Target, a HEAT repeat domain-containing protein from Pasteurellaceae: MDIIDKYPELEYAIVQYFVPPFVLAKLAYSQDDNIRYEVATKRRILLDTFELLSNDKNYTVRQRIAINVKCPIHILERLANDKHKDVAESALNRLNKRLDNKKDVKQAVS

Starting design, a 75-residue minibinder: MTTKEAFEKQIKKATSPKVKAALLVIGLIVLHYGLSFKETKKKIEELKKNNPAAFSPELNKAVKEALKEIKKAED

Predicted structure:
């Protein structure tokens, strides 16, 4: 049995610590949108956590995944087609930023 | 008592949410990986090294008590 489920009142304190990715993965199932949002801000979340939160019912959580600097490109591409316009816009901005960075690096070399 | 019970006891005894949260995270790591006493001790030293500010005197005491129970269960 997972003891984290016994102490839901501690979720906020837990997410403020430097926690391992598997704990963040457990917190990604929190009933509290604010906790799931906080998990979405973390750089050390697992790919499965990115996948889960990118499909979250709350669009602000999906938007936060799109803004996460570690968000995989394939997830950004999917979120660029998100039904919520703010999520789609954030994902497109991040995709464009990554394309501009590649272009800038290529131009500097040449 | 079991490793799980040892950590739950320390969580219930702790006075601050920060210490309770730290004990819960440590307990989750130990239970998730099925760590022995020696592995748990090594992991705790690693966590202290990586985040010394999180290891208050209350947390250090609680961890020491949990370690004692884990060693006892192995013996």
């Amino acid at each position: 049995m997972d003891i984290i489920d016994k102490y839901p009142e501690l979720e906020y304190a837990i997410v403020q610590y430097f926690v391992p990715p598997f704990v963040l993965a457990k917190l990604a199932y929190s009933q509290d949108d604010n906790i799931r949002y906080e998990v979405a801000t973390k750089r050390r979340i697992l790919l499965d956590t990115f996948e889960l939160l990118s499909n979250d019912k709350n669009y602000t959580v999906r938007q936060r995944i799109a803004i996460n600097v570690k968000c995989p490109i394939h997830i950004l591409e999917r979120l660029a087609n998100d039904k919520h316009k703010d999520v789609a816009e954030s994902a497109l901005n991040r995709l464009n930023k990554r394309l501009d960075n590649k272009k800038d690096v290529k131009q500097a070399v040449s | 008592m079991t490793t799980k019970e040892a950590f739950e006891k320390q969580i219930k005894k702790a006075t601050s949410p920060k210490v309770k949260a730290a004990l819960l995270v440590i307990g989750l790591i130990v239970l998730h990986y099925g760590l022995s006493f020696k592995e748990t001790k090594k992991k705790i030293e690693e966590l202290k090294k990586n985040n010394p500010a999180a290891f208050s005197p209350e947390l250090n005491k609680a961890v020491k008590e949990a370690l004692k129970e884990i060693k006892k269960a192995e013996d």

The site lies at the target's N-terminal end and is largely hydrophobic. Binder helix 2 runs across target Ile3, Ile4, Tyr7, Leu10 and Ile14, the loop carrying Tyr17, Val19 and Pro20, and Phe22 and Val23 just beyond. Binder helix 1 meets target Ile3, Lys6 and Tyr7. All structures and effects on binding are computed rather than measured, reflecting how a structure prediction model scores the interface. Each step makes a replacement in the parent sequence, the best design up to that point, and is compared with it.

Step 1 is His32→Val, in binder helix 2, and is far inferior by the score. The histidine rests against target Phe22, whereas the valine variant cannot be placed reliably on the target. A short, branched side chain may be a poor substitute for a ring here.

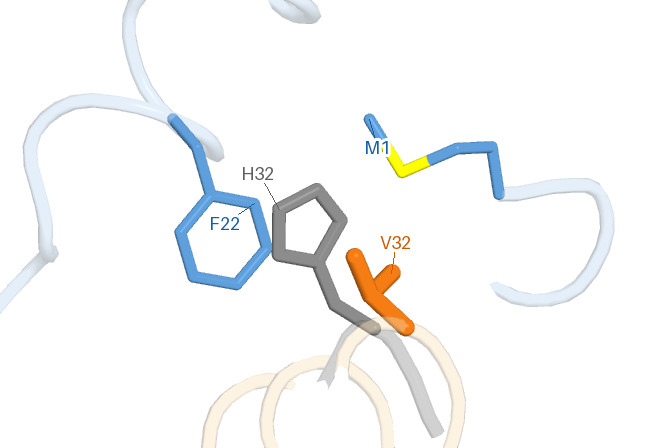
His32→Val beside target Met1 and Phe22, with the old side chain gray, the new one orange and target residues blue. Dashes in these pictures mark polar contacts in a single prediction; only those that persist from model to model count as bonds in the text.

Step 2, Ile29→Glu in helix 2, scores about level with the parent sequence and is not kept. Isoleucine touches target Pro20 and Phe22, and glutamate retains only Phe22. Binder Ala21 also loses target Ile14, and binder Ala54 loses target Tyr17, apparently at little cost.

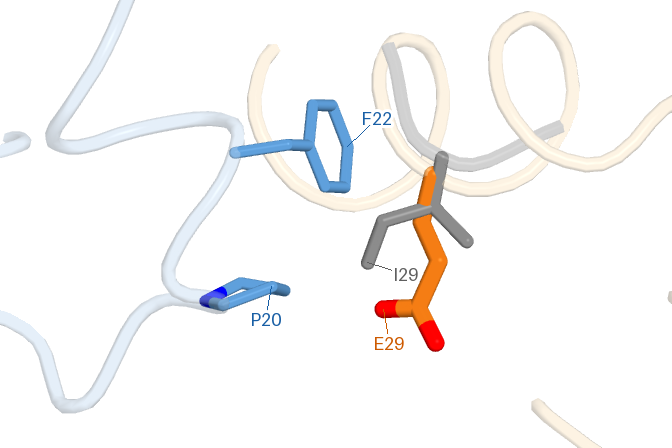
Ile29→Glu with target Pro20 and Phe22.

Step 3 makes Ala22→Gln in helix 2. By the score it is far superior, and it becomes the parent sequence. Alanine lies against target Tyr17, but glutamine has no consistent target partner. Binder Ala21 gives up target Ala13, Ile14 and Tyr17, while binder Leu24 gains target Leu10 and binder Leu28 gains target Lys26. The benefit may be indirect, with the longer polar side chain shifting the helix so that its leucines sit more snugly.

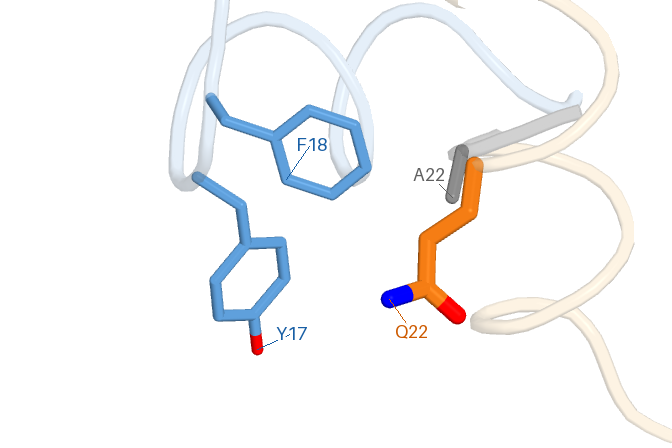
Ala22→Gln near target Tyr17 and Phe18.

Step 4, Glu8→Lys in helix 1, gives a far inferior score. Glutamate contacts target Ile3 and forms a salt bridge with target Lys6. With lysine, no dependable arrangement of the complex emerges, plausibly because attraction to Lys6 turns into repulsion.

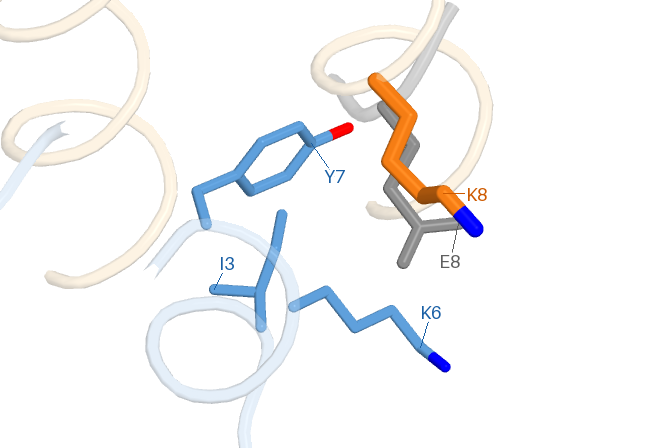
Glu8→Lys with target Ile3, Lys6 and Tyr7.

Step 5 tries Ile29→Phe, which is inferior by the score. Where isoleucine spans target Pro20 and Phe22, phenylalanine meets only Phe22. Glutamate loses the same contact in step 2 without penalty, so an awkward fit of the bulky ring is a likelier cause than the missing proline contact.

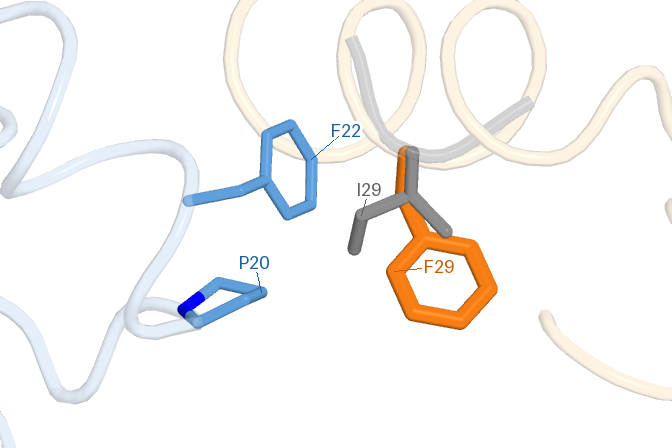
Ile29→Phe beside target Pro20 and Phe22.

In step 6, Leu24→Met in helix 2 is inferior to the parent sequence by the score. Leucine nestles among target Ile3, Ile4, Tyr7, Leu10 and Ile14. Methionine drops Leu10, and although binder Ala21 recovers target Ala13, Ile14 and Tyr17, this does not compensate. The flexible, unbranched chain probably fills this hydrophobic hollow less well.

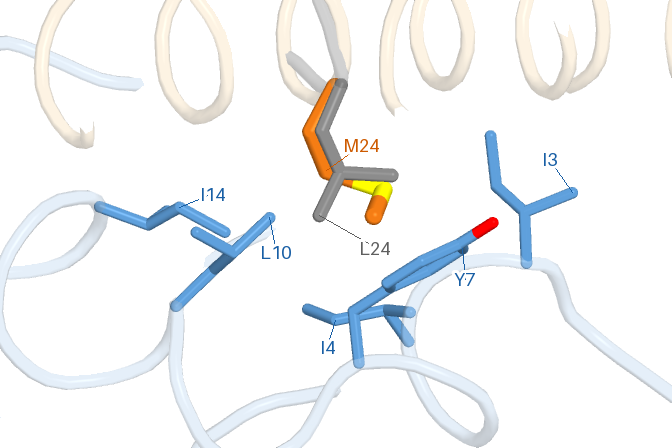
Leu24→Met among target Ile3, Ile4, Tyr7, Leu10 and Ile14.

Step 7 repeats Ile29→Glu, now with binder Gln22 present. The score is essentially unchanged, and the parent sequence stays. This time glutamate keeps both target Pro20 and Phe22, presumably through its methylene groups. Binder Lys20 gains target Tyr7 and binder Tyr33 gains target Pro20, while binder Leu24 and Leu28 lose target Leu10 and Val23, respectively. These shifts may roughly cancel.

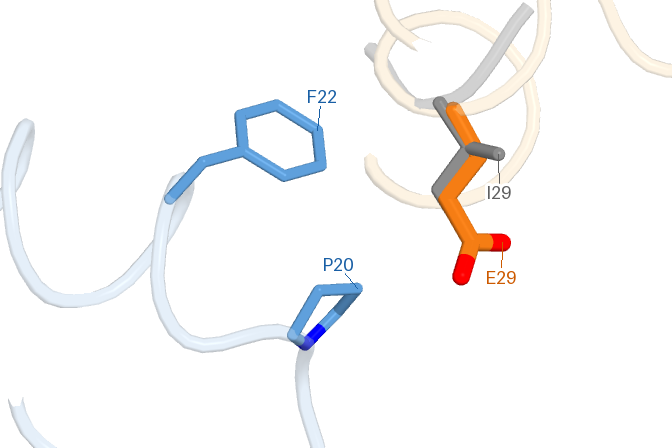
Ile29→Glu alongside target Pro20 and Phe22.

Step 8 is Leu24→Phe, and the score rates it far inferior. Leucine's seat between target Ile3, Ile4, Tyr7, Leu10 and Ile14 gives way to an uncertain binding mode. Phenylalanine is also hydrophobic, which suggests that the trouble is the size and rigidity of its ring.

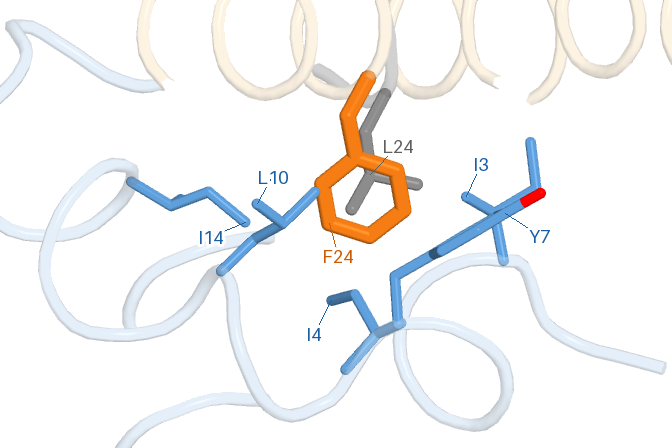
Leu24→Phe with target Ile3, Ile4, Tyr7, Leu10 and Ile14.

With Ile29→Lys, step 9 is far inferior by the score. Lysine touches target Pro20 and Phe22 just as isoleucine does, and binder Glu8 adds packing against target Lys6, so the contacts do not explain the drop. Since glutamate is tolerated here, the sign of the charge may matter.

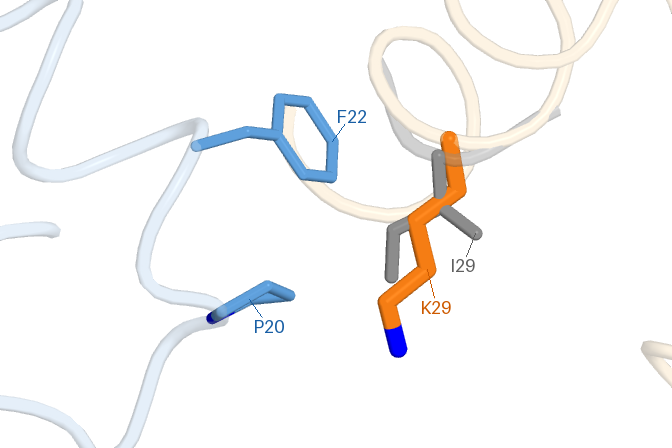
Ile29→Lys near target Pro20 and Phe22.

Step 10, Leu24→Trp, scores as far inferior. Leucine fits within the cluster around target Tyr7 and Ile14, but the tryptophan variant has no trustworthy docked position. Together with methionine and phenylalanine, this points to a hollow that selects for shape and has little room for aromatic rings.

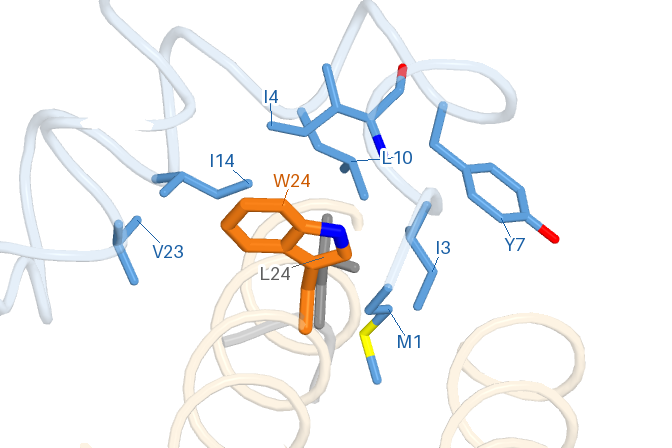
Leu24→Trp amid target residues including Ile3, Ile4, Tyr7, Leu10 and Ile14.

Step 11 puts Leu28→Lys into helix 2 and is far inferior by the score. Leucine covers target Ile3, Ile4, Phe22, Val23 and Lys26. Lysine keeps the first three and forms a salt bridge with target Asp2, but leaves Val23 and Lys26. Binder Lys18 adds packing with target Tyr17, and binder Ala21 with target Ala13 and Ile14. The cost of bringing a charge into a nonpolar patch likely outweighs these gains.

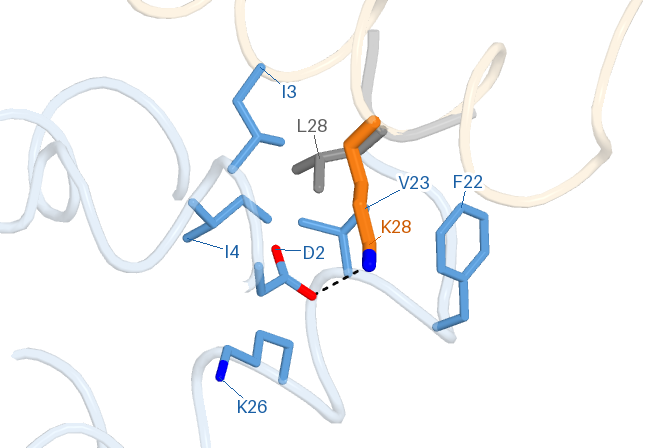
Leu28→Lys with target Asp2, Ile3, Ile4, Phe22, Val23 and Lys26.

Glu8→Tyr, step 12, yields an inferior score. Tyrosine keeps the contact with target Ile3 and also lies against target Lys6 and Tyr7, but it cannot make glutamate's salt bridge to Lys6. Broader packing seems to be worth less here than the charge pair.

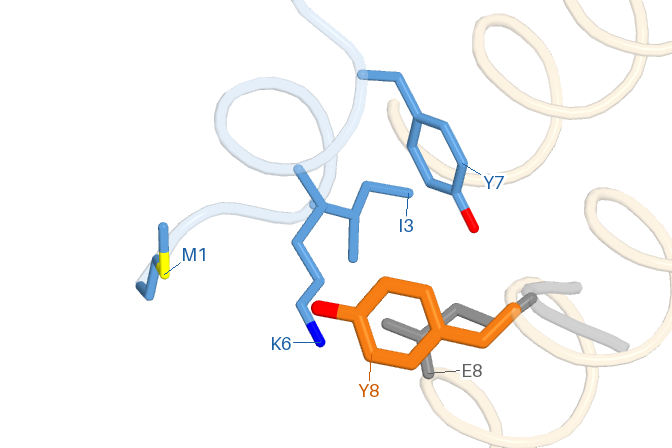
Glu8→Tyr beside target Met1, Ile3, Lys6 and Tyr7.

Step 13 makes His32→Trp, which the score marks as far inferior. Histidine leans on target Phe22, while the tryptophan complex is too uncertain for its contacts to be read. Aromatic character alone appears insufficient, and the double ring may be too large.

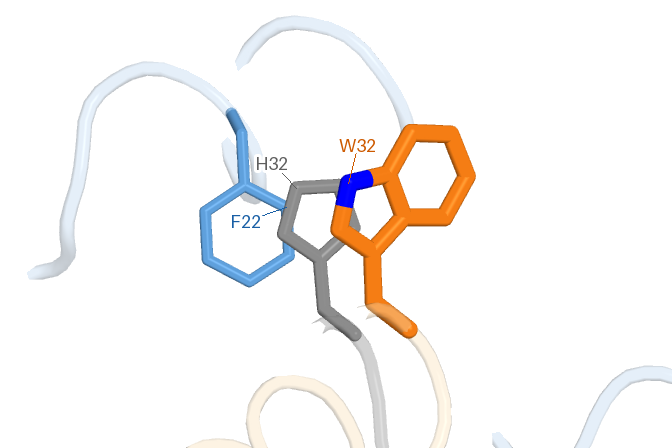
His32→Trp with target Phe22.

Step 14, Val25→Leu in helix 2, is superior by the score and joins Gln22 in the parent sequence. Just before the replacement, valine touches only target Ile14. Leucine instead reaches target Tyr17, Val19 and Val23, and binder Glu8 adds packing against target Lys6. The extra carbon probably lets the side chain extend to the nonpolar surface around the target loop.

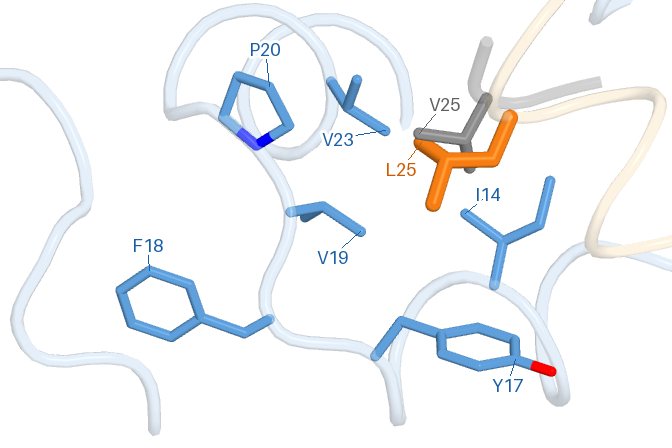
Val25→Leu among target Ile14, Tyr17, Phe18, Val19, Pro20 and Val23.

In step 15, His32→Leu is far inferior by the score. With histidine the binder contacts target Phe22, and with leucine its placement becomes unreliable. Valine, tryptophan and leucine all fare badly, so histidine's compact ring, its polarity or both may be needed.

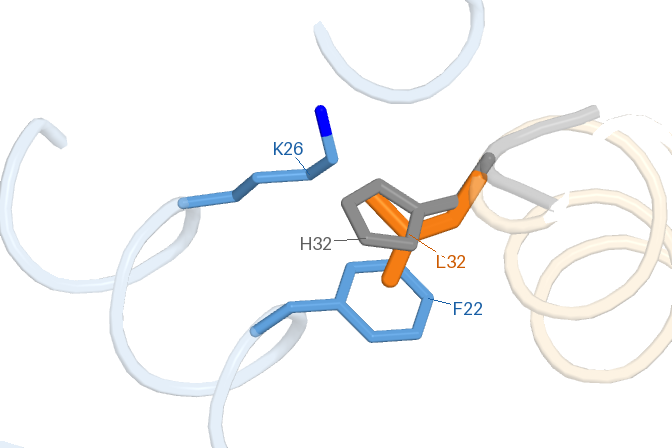
His32→Leu, laid onto the earlier design's pose, with target Phe22 and Lys26.

Step 16 is Glu8→Arg, and its score is inferior. Arginine keeps the packing with target Ile3 and Lys6 and adds both packing and a hydrogen bond with target Tyr7. However, it trades the salt bridge for a positive charge close to Lys6. Every replacement tried at binder position 8 removes the acid and loses ground, which supports a role for that charge pair.

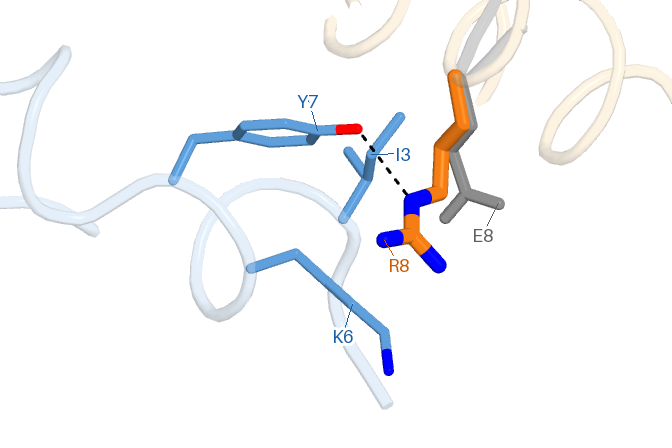
Glu8→Arg near target Ile3, Lys6 and Tyr7.

Step 17, Ile70→Leu in helix 4, leaves the score about where it is and is not carried forward. Neither side chain makes a persistent contact with the target, consistent with a conservative swap outside the interface.

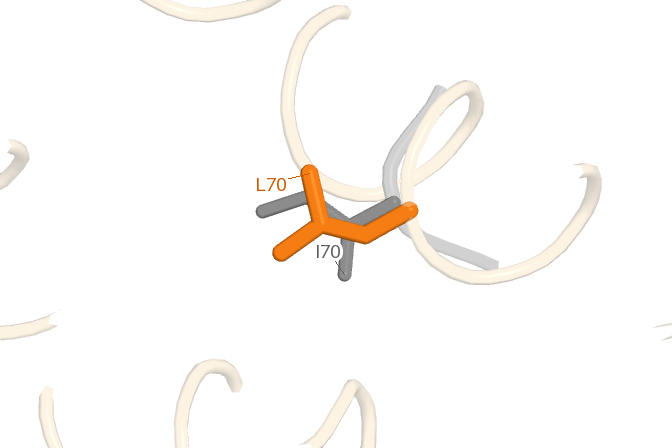
Ile70→Leu, with no target residue close enough to be drawn.

Step 18 makes Lys12→Asp in helix 1, which is superior by the score and is kept. Lysine has no stable partner on the target. Aspartate forms a salt bridge with target Lys6, and both touches and hydrogen-bonds to target Tyr7. Binder Glu8 also gains a backbone hydrogen bond with Tyr7. A second acid facing Lys6 plausibly secures this polar edge of the site.

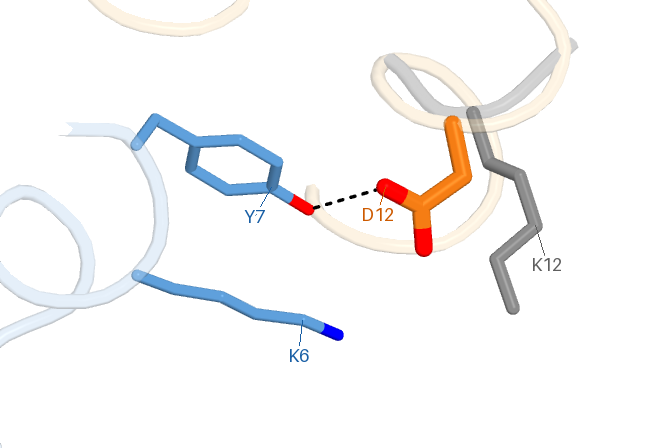
Lys12→Asp with target Lys6 and Tyr7.

The best design of the series carries Lys12→Asp + Ala22→Gln + Val25→Leu. It is far superior to the starting design by the score, and its interface is predicted with confidence.

Final sequence: MTTKEAFEKQIDKATSPKVKAQLLLIGLIVLHYGLSFKETKKKIEELKKNNPAAFSPELNKAVKEALKEIKKAED

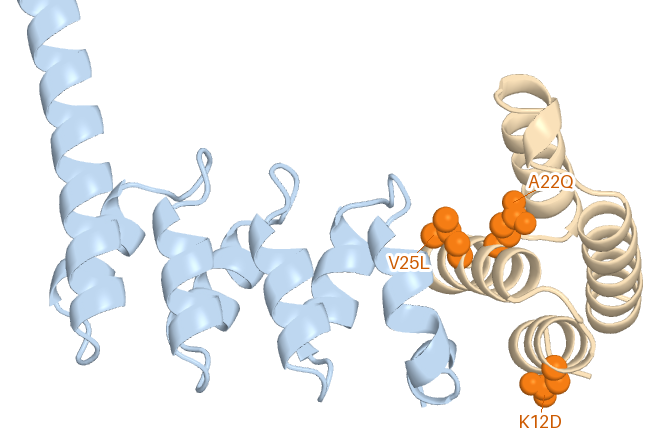
The whole final complex, with the target pale blue, the binder pale orange and the side chains that differ from the start as orange spheres.

Against this target, the predictions favor a helix presenting leucines to the hydrophobic surface. Binder Leu24 sits among target Ile3, Ile4, Tyr7, Leu10 and Ile14, binder Leu25 reaches target Tyr17 and Val19, and binder Leu28 spans from target Ile3 and Ile4 to Phe22, Val23 and Lys26. At one edge they favor binder His32 against target Phe22, and at the other, acids at binder positions 8 and 12 facing target Lys6 and Tyr7. Glutamine is preferred to alanine at binder position 22, seemingly for an indirect reason, while position 29 accepts isoleucine or glutamate.

Predicted binding suffers when the binder has methionine or a large aromatic ring at 24, lysine at 28 or 29, phenylalanine at 29, a hydrophobic substitute for His32, or no acid at 8. Added contacts alone are a poor guide, since the favored side chains appear to be those that match the local shape and charge.